Reading a nanobody interface one mutation at a time

The starting design is a 126-residue nanobody that sits against a Sphingomonadaceae protein of the nuclear transport factor 2 family, using all three CDR loops. The structures and binding effects described here are computed predictions, not measurements, and may be mistaken.

The target sequence, possibly one domain of the protein, is MDMDKDEVAALVREVRYLRDRQDILDCINNYGRGLDRLDADLIRDAFHPDATDNHGPFLGGVDAFVPFAIDCEAAFLNTHHGITSHNCEIKGDTAHAESYVFWFVQMPDGEKIGAGGGRYIDKLERREGKWKVSLRRLLMDWTFQVPEDKWLGDEWSGVKGERDKTDPSYLRPMTIPPA

The starting nanobody is QVQLVESGGGLVQAGDSLRLSCAASGRTLSLALMAWFRQAPGKEREFVAAIFLVTGNTYYADSVRGRFTISKDNAKNTVNLRMNSLKSEDTAIYYCAAVDVLRIGIITSEDGYDYWGQGTQVTVSS

The predicted pose of the binder on its target:
């Protein structure tokens, strides 16, 4: 199939748009992973240094937000921040995103799972080829708690994850760990 | 479900040291953050210090930074406030406060805490 120069330029533009969409989503997913593995560098890397985060009880810059986020998340025995439905509008080097987050937390009492649904409303900027959050607002939509069964703690004989960066997901290359 | 009891208040002279303790009882496993506030006569309750119970990270009001130290004793479910170089303006009722992990609000605002003790009087004379 022969493509003229205008068709190639249009294809390149489409590929760049799709790459930007994926890079923005990766940024937001990596933030969630940073919370879930208490990975301060991963949390920080999701934001431009001058970013502002409005996170319910928190309003401030990245340097104050990152230790605050770690302090809050470390109180749970485990957490999952699942980024799901993602809406994004890109204009040049700026983007507006809405990302749904379903979060589940293992309560420190060892008896309950807390859960909720929220949305990250993000302004992102591409600087030096990298998309990062420049402004974030969390909207909390609903929460609940339920009793946790004891199967994982009592019956599961396989490998369990680790709370922090000792988790096997950090292995490079990926290997089958010894027993 | 959580009860907080302060102790250690009293009358001291300017420049002295004093140690306050806050004992937590009840359903304390879900507590994330404990703090001290104080209220001088005719004034609003103000933030003094806070500690995150898991990480041990601490926060201080500017007026007490370098003079007061908040710490925790995990074995006894207690949080302590060591107050050095006391001044007459430190005279107040000191209150212990706490909040559950899912209820964390603004660290320096009394609205960020759900459980409160009855308070202990600290009086610093010249």
């Amino acid at each position: 199939m022969d493509m003229d120069k205008d068709e190639v330029a249009a294809l390149v533009r489409e590929v760049r748009y799709l790459r930007d969409r994926q890079d923005i989503l990766d940024c937001i997913n990596n933030y969630g992973r940073g919370l879930d593995r208490l990975d301060a560098d991963l949390i920080r890397d999701a934001f431009h240094p001058d970013a502002t985060d409005n996170h319910g009880p928190f309003l401030g810059g990245v340097d104050a937000f990152v230790p605050f986020a770690i302090d809050c998340e470390a109180a749970f025995l485990n957490t999952h921040h699942g980024i799901t439905s993602h809406n994004c509008e890109i204009k040049g080097d700026t983007a507006h995103a809405e990302s749904y987050v379903f979060w589940f937390v293992q309560m420190p009492d060892g008896e309950k799972i807390g859960a909720g649904g929220g949305r990250y409303i993000d302004k992102l900027e591409r600087r030096e080829g990298k998309w990062k959050v420049s402004l974030r607002r969390l909207l909390m939509d609903w929460t609940f708690q339920v009793p946790e069964d004891k199967w994982l703690g009592d019956e599961w004989s396989g490998v369990k994850g680790e709370r922090d960066k000792t988790d096997p997901s950090y292995l490079r290359p990926m290997t089958i760990p010894p027993a | 479900q959580v009860q907080l009891v302060e102790s250690g208040g009293g009358l001291v002279q300017a420049g002295d040291s004093l140690r306050l303790s806050c004992a937590a009882s009840g359903r304390t496993l879900s507590l994330a953050l404990m703090a001290w506030f104080r209220q001088a006569p005719g004034k609003e309750r103000e933030f003094v210090a806070a500690i995150f119970l898991v990480t041990g990270n601490t926060y201080y009001a500017d007026s007490v930074r370098g003079r007061f130290t908040i710490s925790k004793d995990n074995a006894k479910n207690t949080v302590n406030l060591r107050m050095n170089s006391l001044k007459s303006e430190d005279t107040a009722i000191y209150y212990c406060a706490a909040v559950d992990v899912l209820r964390i609000g603004i660290i320096t605002s009394e609205d960020g805490y759900d459980y409160w003790g009855q308070g202990t009087q600290v009086t610093v004379s010249s």

Numbering runs sequentially along each chain, without an antibody scheme. CDR2 lies along a target helix: binder T55, N57 and Y59 hydrogen-bond to target D71, while binder F52 rests on D71 and C72, and V54 on A74 and A75. CDR3 is largely hydrophobic here. Its V101 and L102 cover the region around target F76 and M107, and its I104, I106 and I107 meet target C72, P57 and F68, respectively. In CDR1, L29 touches target D109.

Every mutation is in the binder. Each design is compared with its parent, the best design so far.

The first design, F52Y, adds a hydroxyl to the ring that rests on target D71 and C72. This is predicted to weaken binding greatly. No reliable pose emerges, so the new contacts are unknown, but a snugly packed ring may have no room for a polar extension.

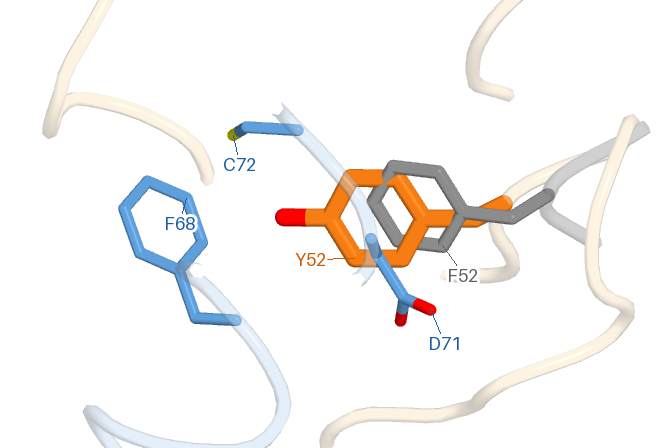
F52Y near target F68, D71 and C72, with the old side chain in gray, the new one in orange and target residues in blue. Each close-up shows one of several predicted models, with close polar atoms joined by dashes; the discussion ignores those that don't recur across predictions.

I107V shortens the side chain lying against target F68. Predicted binding is essentially unchanged, and the parent stays. Valine still reaches F68, and binder I104 now touches it too, so the lost carbon appears dispensable.

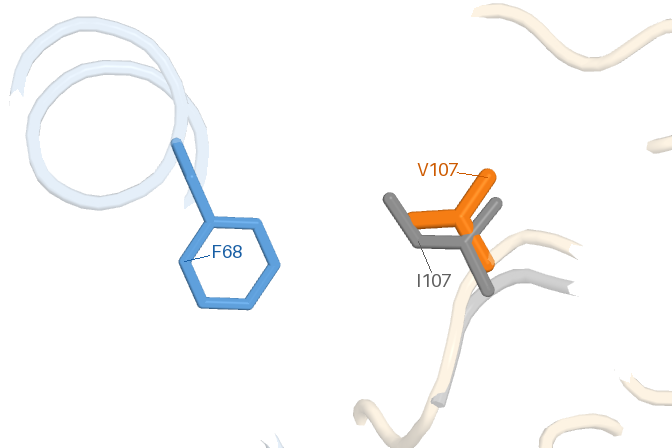
I107V beside target F68.

G105S gives a side chain to a glycine that only grazes target P57. Binding is predicted to stay about the same, and the mutation is not kept. Serine also just grazes P57, while binder I104 picks up target F68. Little seems to depend on having glycine here.

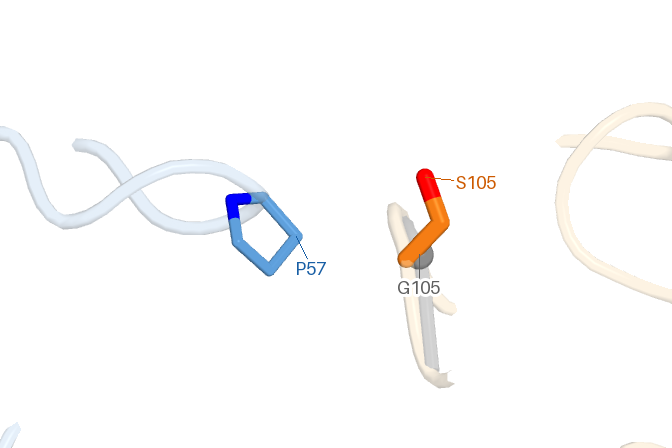
G105S beside target P57.

I104L moves the branch point of the side chain resting on target C72. The change is predicted to impair binding and is dropped. Leucine still touches C72, so the contacts do not explain the loss; a subtler difference in shape may be responsible.

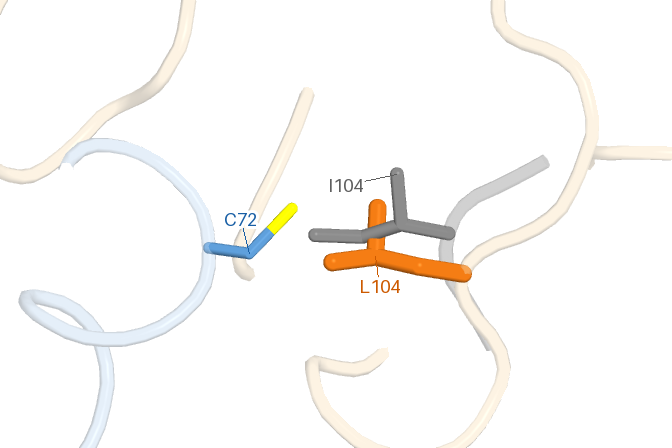
I104L beside target C72.

The next design combines F52M and I104D. Both original residues touch target C72, and F52 also meets D71. The pair is predicted to weaken binding severely, leaving no dependable pose. Losing a rigid ring could be costly, as could placing a charge on a nonpolar patch, but the effects cannot be separated.

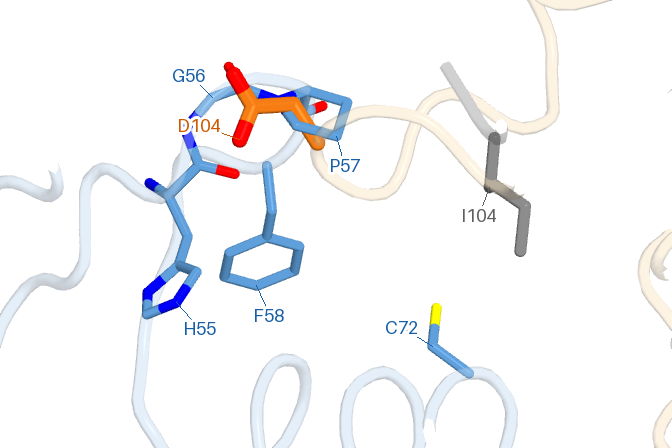
I104D, laid onto the parent's pose, near target H55, P57, F58 and C72.

L29S and V101A shrink two side chains. Binder L29 touches target D109, and V101 touches target A75, F76, M107 and P108. Together they are predicted to strengthen binding, and this design becomes the parent. S29 remains against D109, A101 keeps only F76 and P108, and binder V54 loses target A75. Fewer contacts can therefore accompany a better prediction. Serine may suit an acidic neighbour better than leucine does, and alanine may relieve crowding, but neither mutation can claim the gain alone.

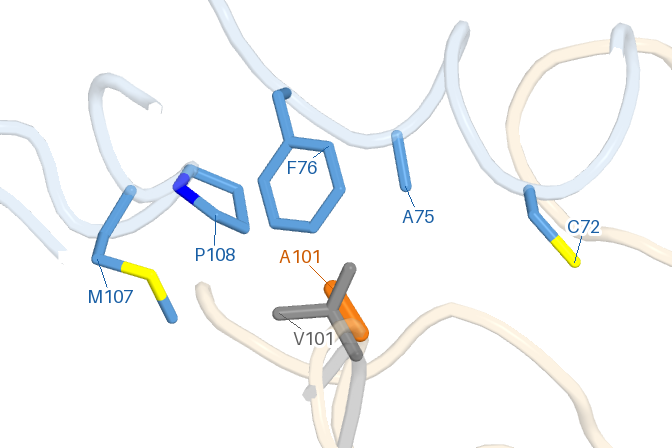
V101A among target A75, F76, M107 and P108.

T55D and I104P come next, replacing a hydrogen-bond partner of target D71 and a residue resting on target C72. The result is predicted to impair binding heavily, and no convincing complex forms in the model. Aspartate would put one negative charge beside another, and proline could distort CDR3. Either might be enough.

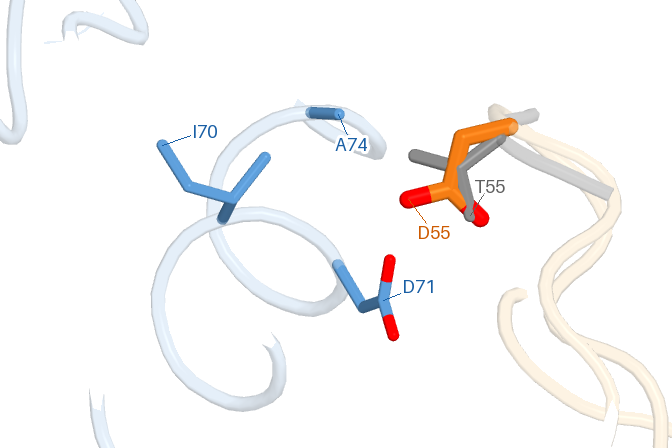
T55D, laid onto the parent's pose, near target I70, D71 and A74.

T55Y changes only the threonine that touches and hydrogen-bonds to target D71. It too is predicted to weaken binding greatly, with no trustworthy pose. Tyrosine has a hydroxyl, but carries it much farther from the backbone. The position probably needs a compact residue that can donate a hydrogen bond at short reach.

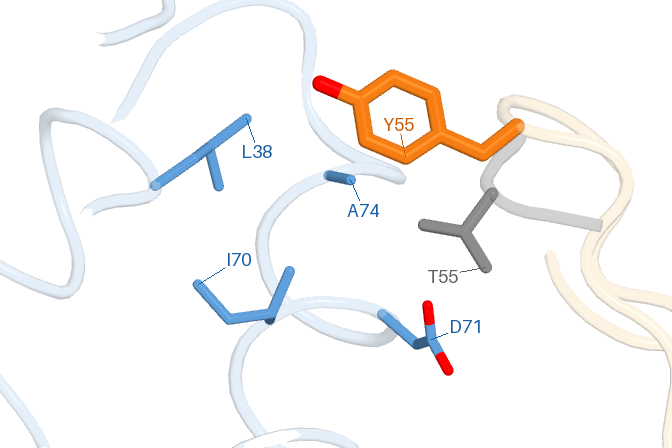
T55Y near target L38, I70, D71 and A74.

V54I enlarges a residue on target A74, while L102Y puts a ring where leucine touches target F76, W103, M107 and Q145. This combination is predicted to impair binding and is set aside. I54 still meets A74, but Y102 keeps only F76 and M107. Its hydroxyl may be awkward to accommodate in this mostly nonpolar pocket, although V54I could also be responsible.

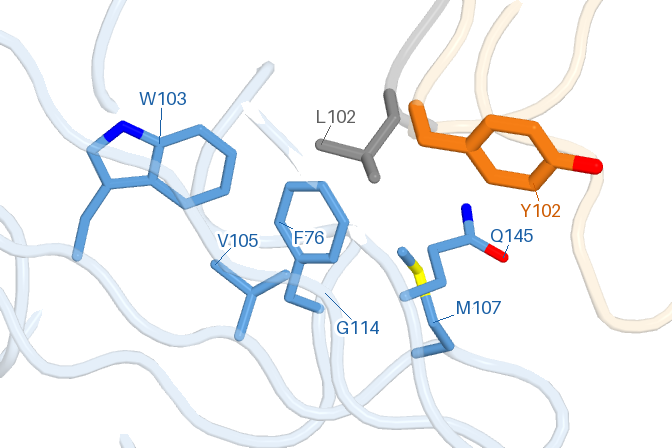
L102Y among target F76, W103, M107 and Q145.

Y59F removes a hydroxyl bonded to target D71, and the accompanying G105W adds bulk where glycine grazes target P57. Predicted binding hardly moves, so the parent stands. F59 loses the hydrogen bond and scarcely reaches D71, while W105 lies against P57. Binder V54 and I104 also gain target A75 and F68, respectively. A loss and a gain may cancel, or neither mutation may matter much.

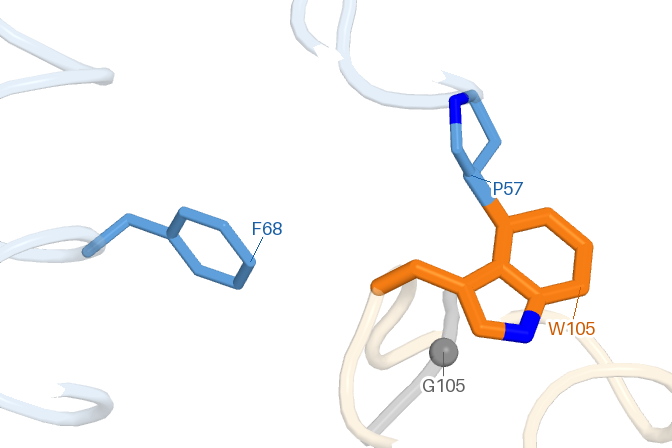
G105W near target P57 and F68.

G105Y places a ring at the same lightly engaged position by target P57, with no other mutation. Again the prediction is neutral, and glycine stays. Tyrosine does settle against P57, so an added contact need not help. This position probably lies at a forgiving edge of the interface.

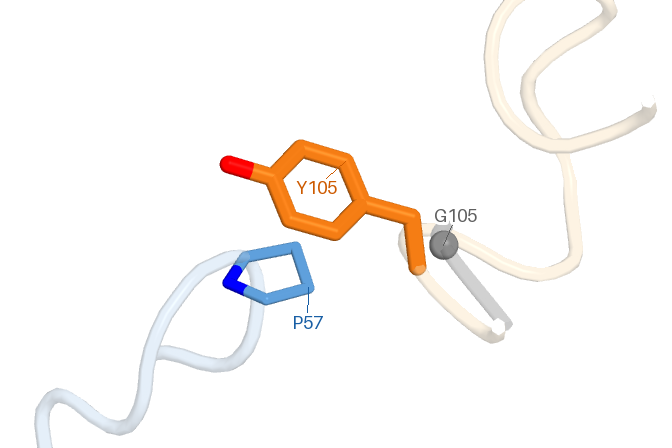
G105Y beside target P57.

A101L enlarges the alanine that touches target F76 and P108. Leucine is predicted to weaken binding sharply and is discarded. It keeps those contacts and adds target A75, which binder V54 also regains. The likely problem is space: a large side chain may wedge the surfaces out of their best fit. This agrees with the earlier result for V101A, without proving that it caused that gain.

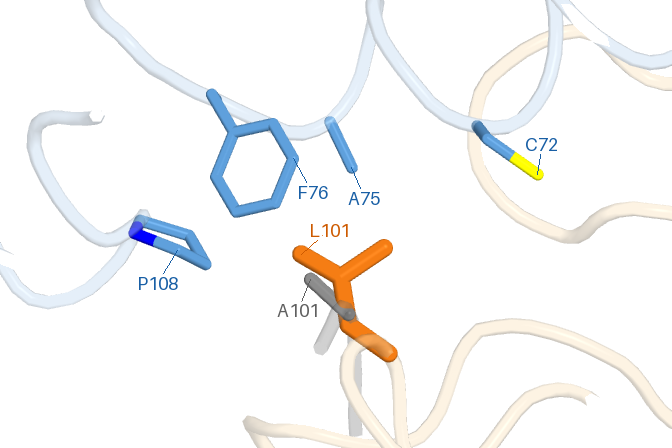
A101L among target C72, A75, F76 and P108.

A32P alters a CDR1 residue that only brushes target A75, and T55Q, in the same design, lengthens the threonine bonded to target D71. The two are predicted to impair binding drastically, and the pose becomes uncertain. Glutamine may be too long for the threonine's job, consistent with T55Y, but proline could also disturb the backbone.

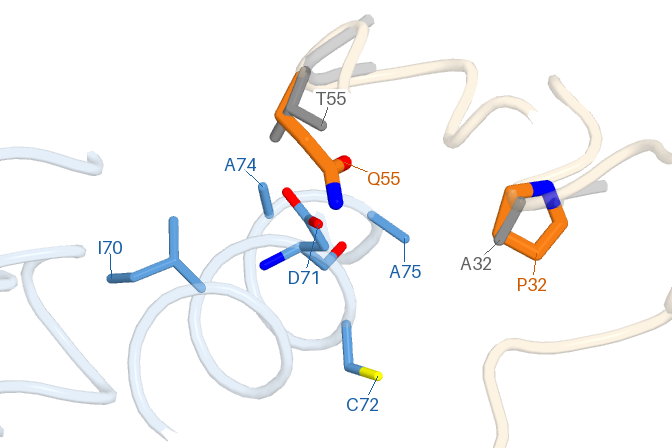
T55Q and A32P, laid onto the parent's pose, near target I70, D71, A74 and A75.

L102F replaces the leucine against target F76, W103, M107 and Q145. It is predicted to improve binding and joins the parent. Phenylalanine keeps those partners and also reaches target V105, G114 and T143. A flat, nonpolar ring seems to fill this pocket along the strands more completely. The contrast with tyrosine suggests that the hydroxyl is unwelcome, although that design also carried V54I.

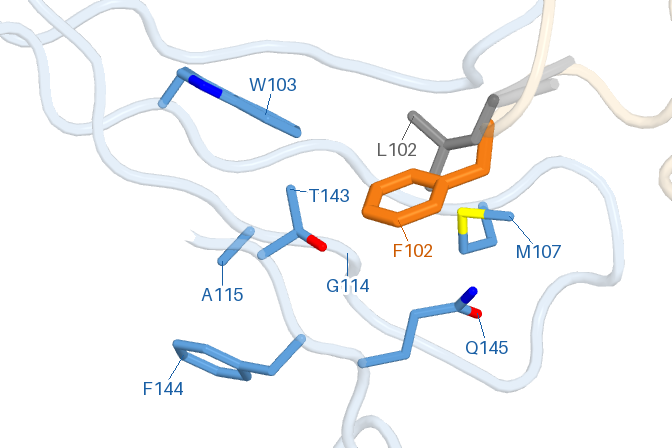
L102F among target W103, M107, G114, T143 and Q145.

S30N lengthens a CDR1 residue that makes only glancing contact with target M107, P108 and D109. This mutation is predicted to strengthen binding and is carried forward. Asparagine rests against M107 and D109 and hydrogen-bonds to both the backbone and the side chain of D109. Its amide apparently reaches polar partners that serine is too short to use.

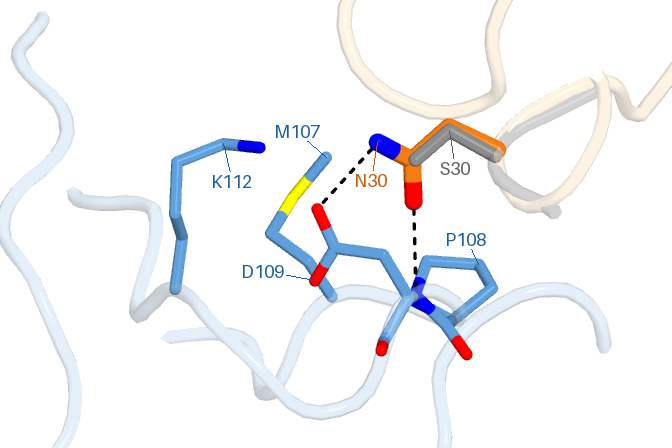
S30N near target M107, P108, D109 and K112.

I104V trims the isoleucine resting on target C72. No appreciable change in binding is predicted, and the parent is retained. Valine only brushes C72 and target P57, so close packing here seems less important than shape. Valine and isoleucine both branch next to the backbone, which may explain why they fare better than leucine.

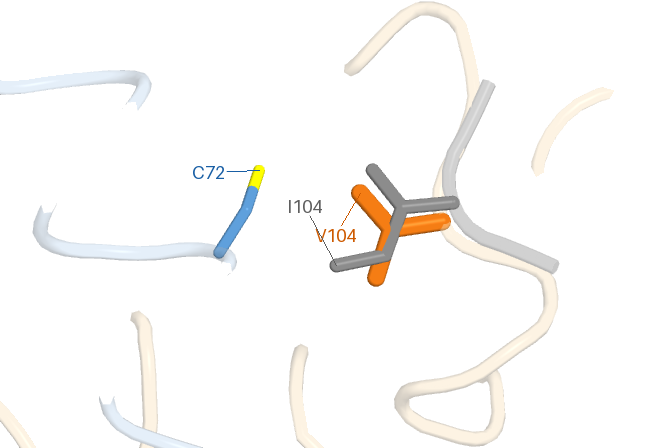
I104V beside target C72.

The best design overall carries L29S, S30N, V101A and L102F. It is predicted to bind much more strongly than the start, and its interface is modelled with confidence.

Its sequence is QVQLVESGGGLVQAGDSLRLSCAASGRTSNLALMAWFRQAPGKEREFVAAIFLVTGNTYYADSVRGRFTISKDNAKNTVNLRMNSLKSEDTAIYYCAAVDAFRIGIITSEDGYDYWGQGTQVTVSS

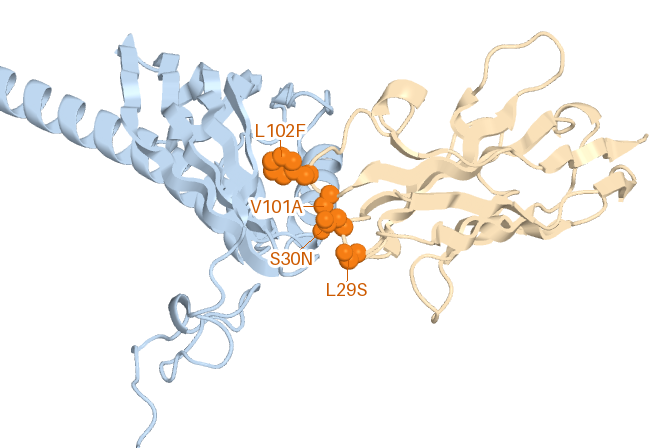
The final complex, with the target in pale blue, the binder in pale orange and the side chains that differ from the start as orange spheres.

Against this target, the predictions favor a binder that surrounds target D71 with hydrogen-bond partners, here T55, N57 and Y59. Threonine at binder position 55 and phenylalanine at 52, beside target F68, D71 and C72, look especially worth preserving, whereas the Y59 bond may be expendable. They also favor a small residue at binder 101 against target F76 and P108, and phenylalanine at 102 in the pocket formed by target W103, V105, M107 and neighbouring strand residues. Target D109 is best met by asparagine at binder 30, with serine a plausible companion at 29.

Isoleucine or valine suits binder positions 104 and 107, and 105 accepts small or large residues without predicted benefit. The clearest things to avoid are tyrosine at 52 or 55 and leucine at 101 or 104. New acidic residues near the target helix, prolines in the loops and tyrosine at 102 are also suspect, though each appears only alongside another mutation.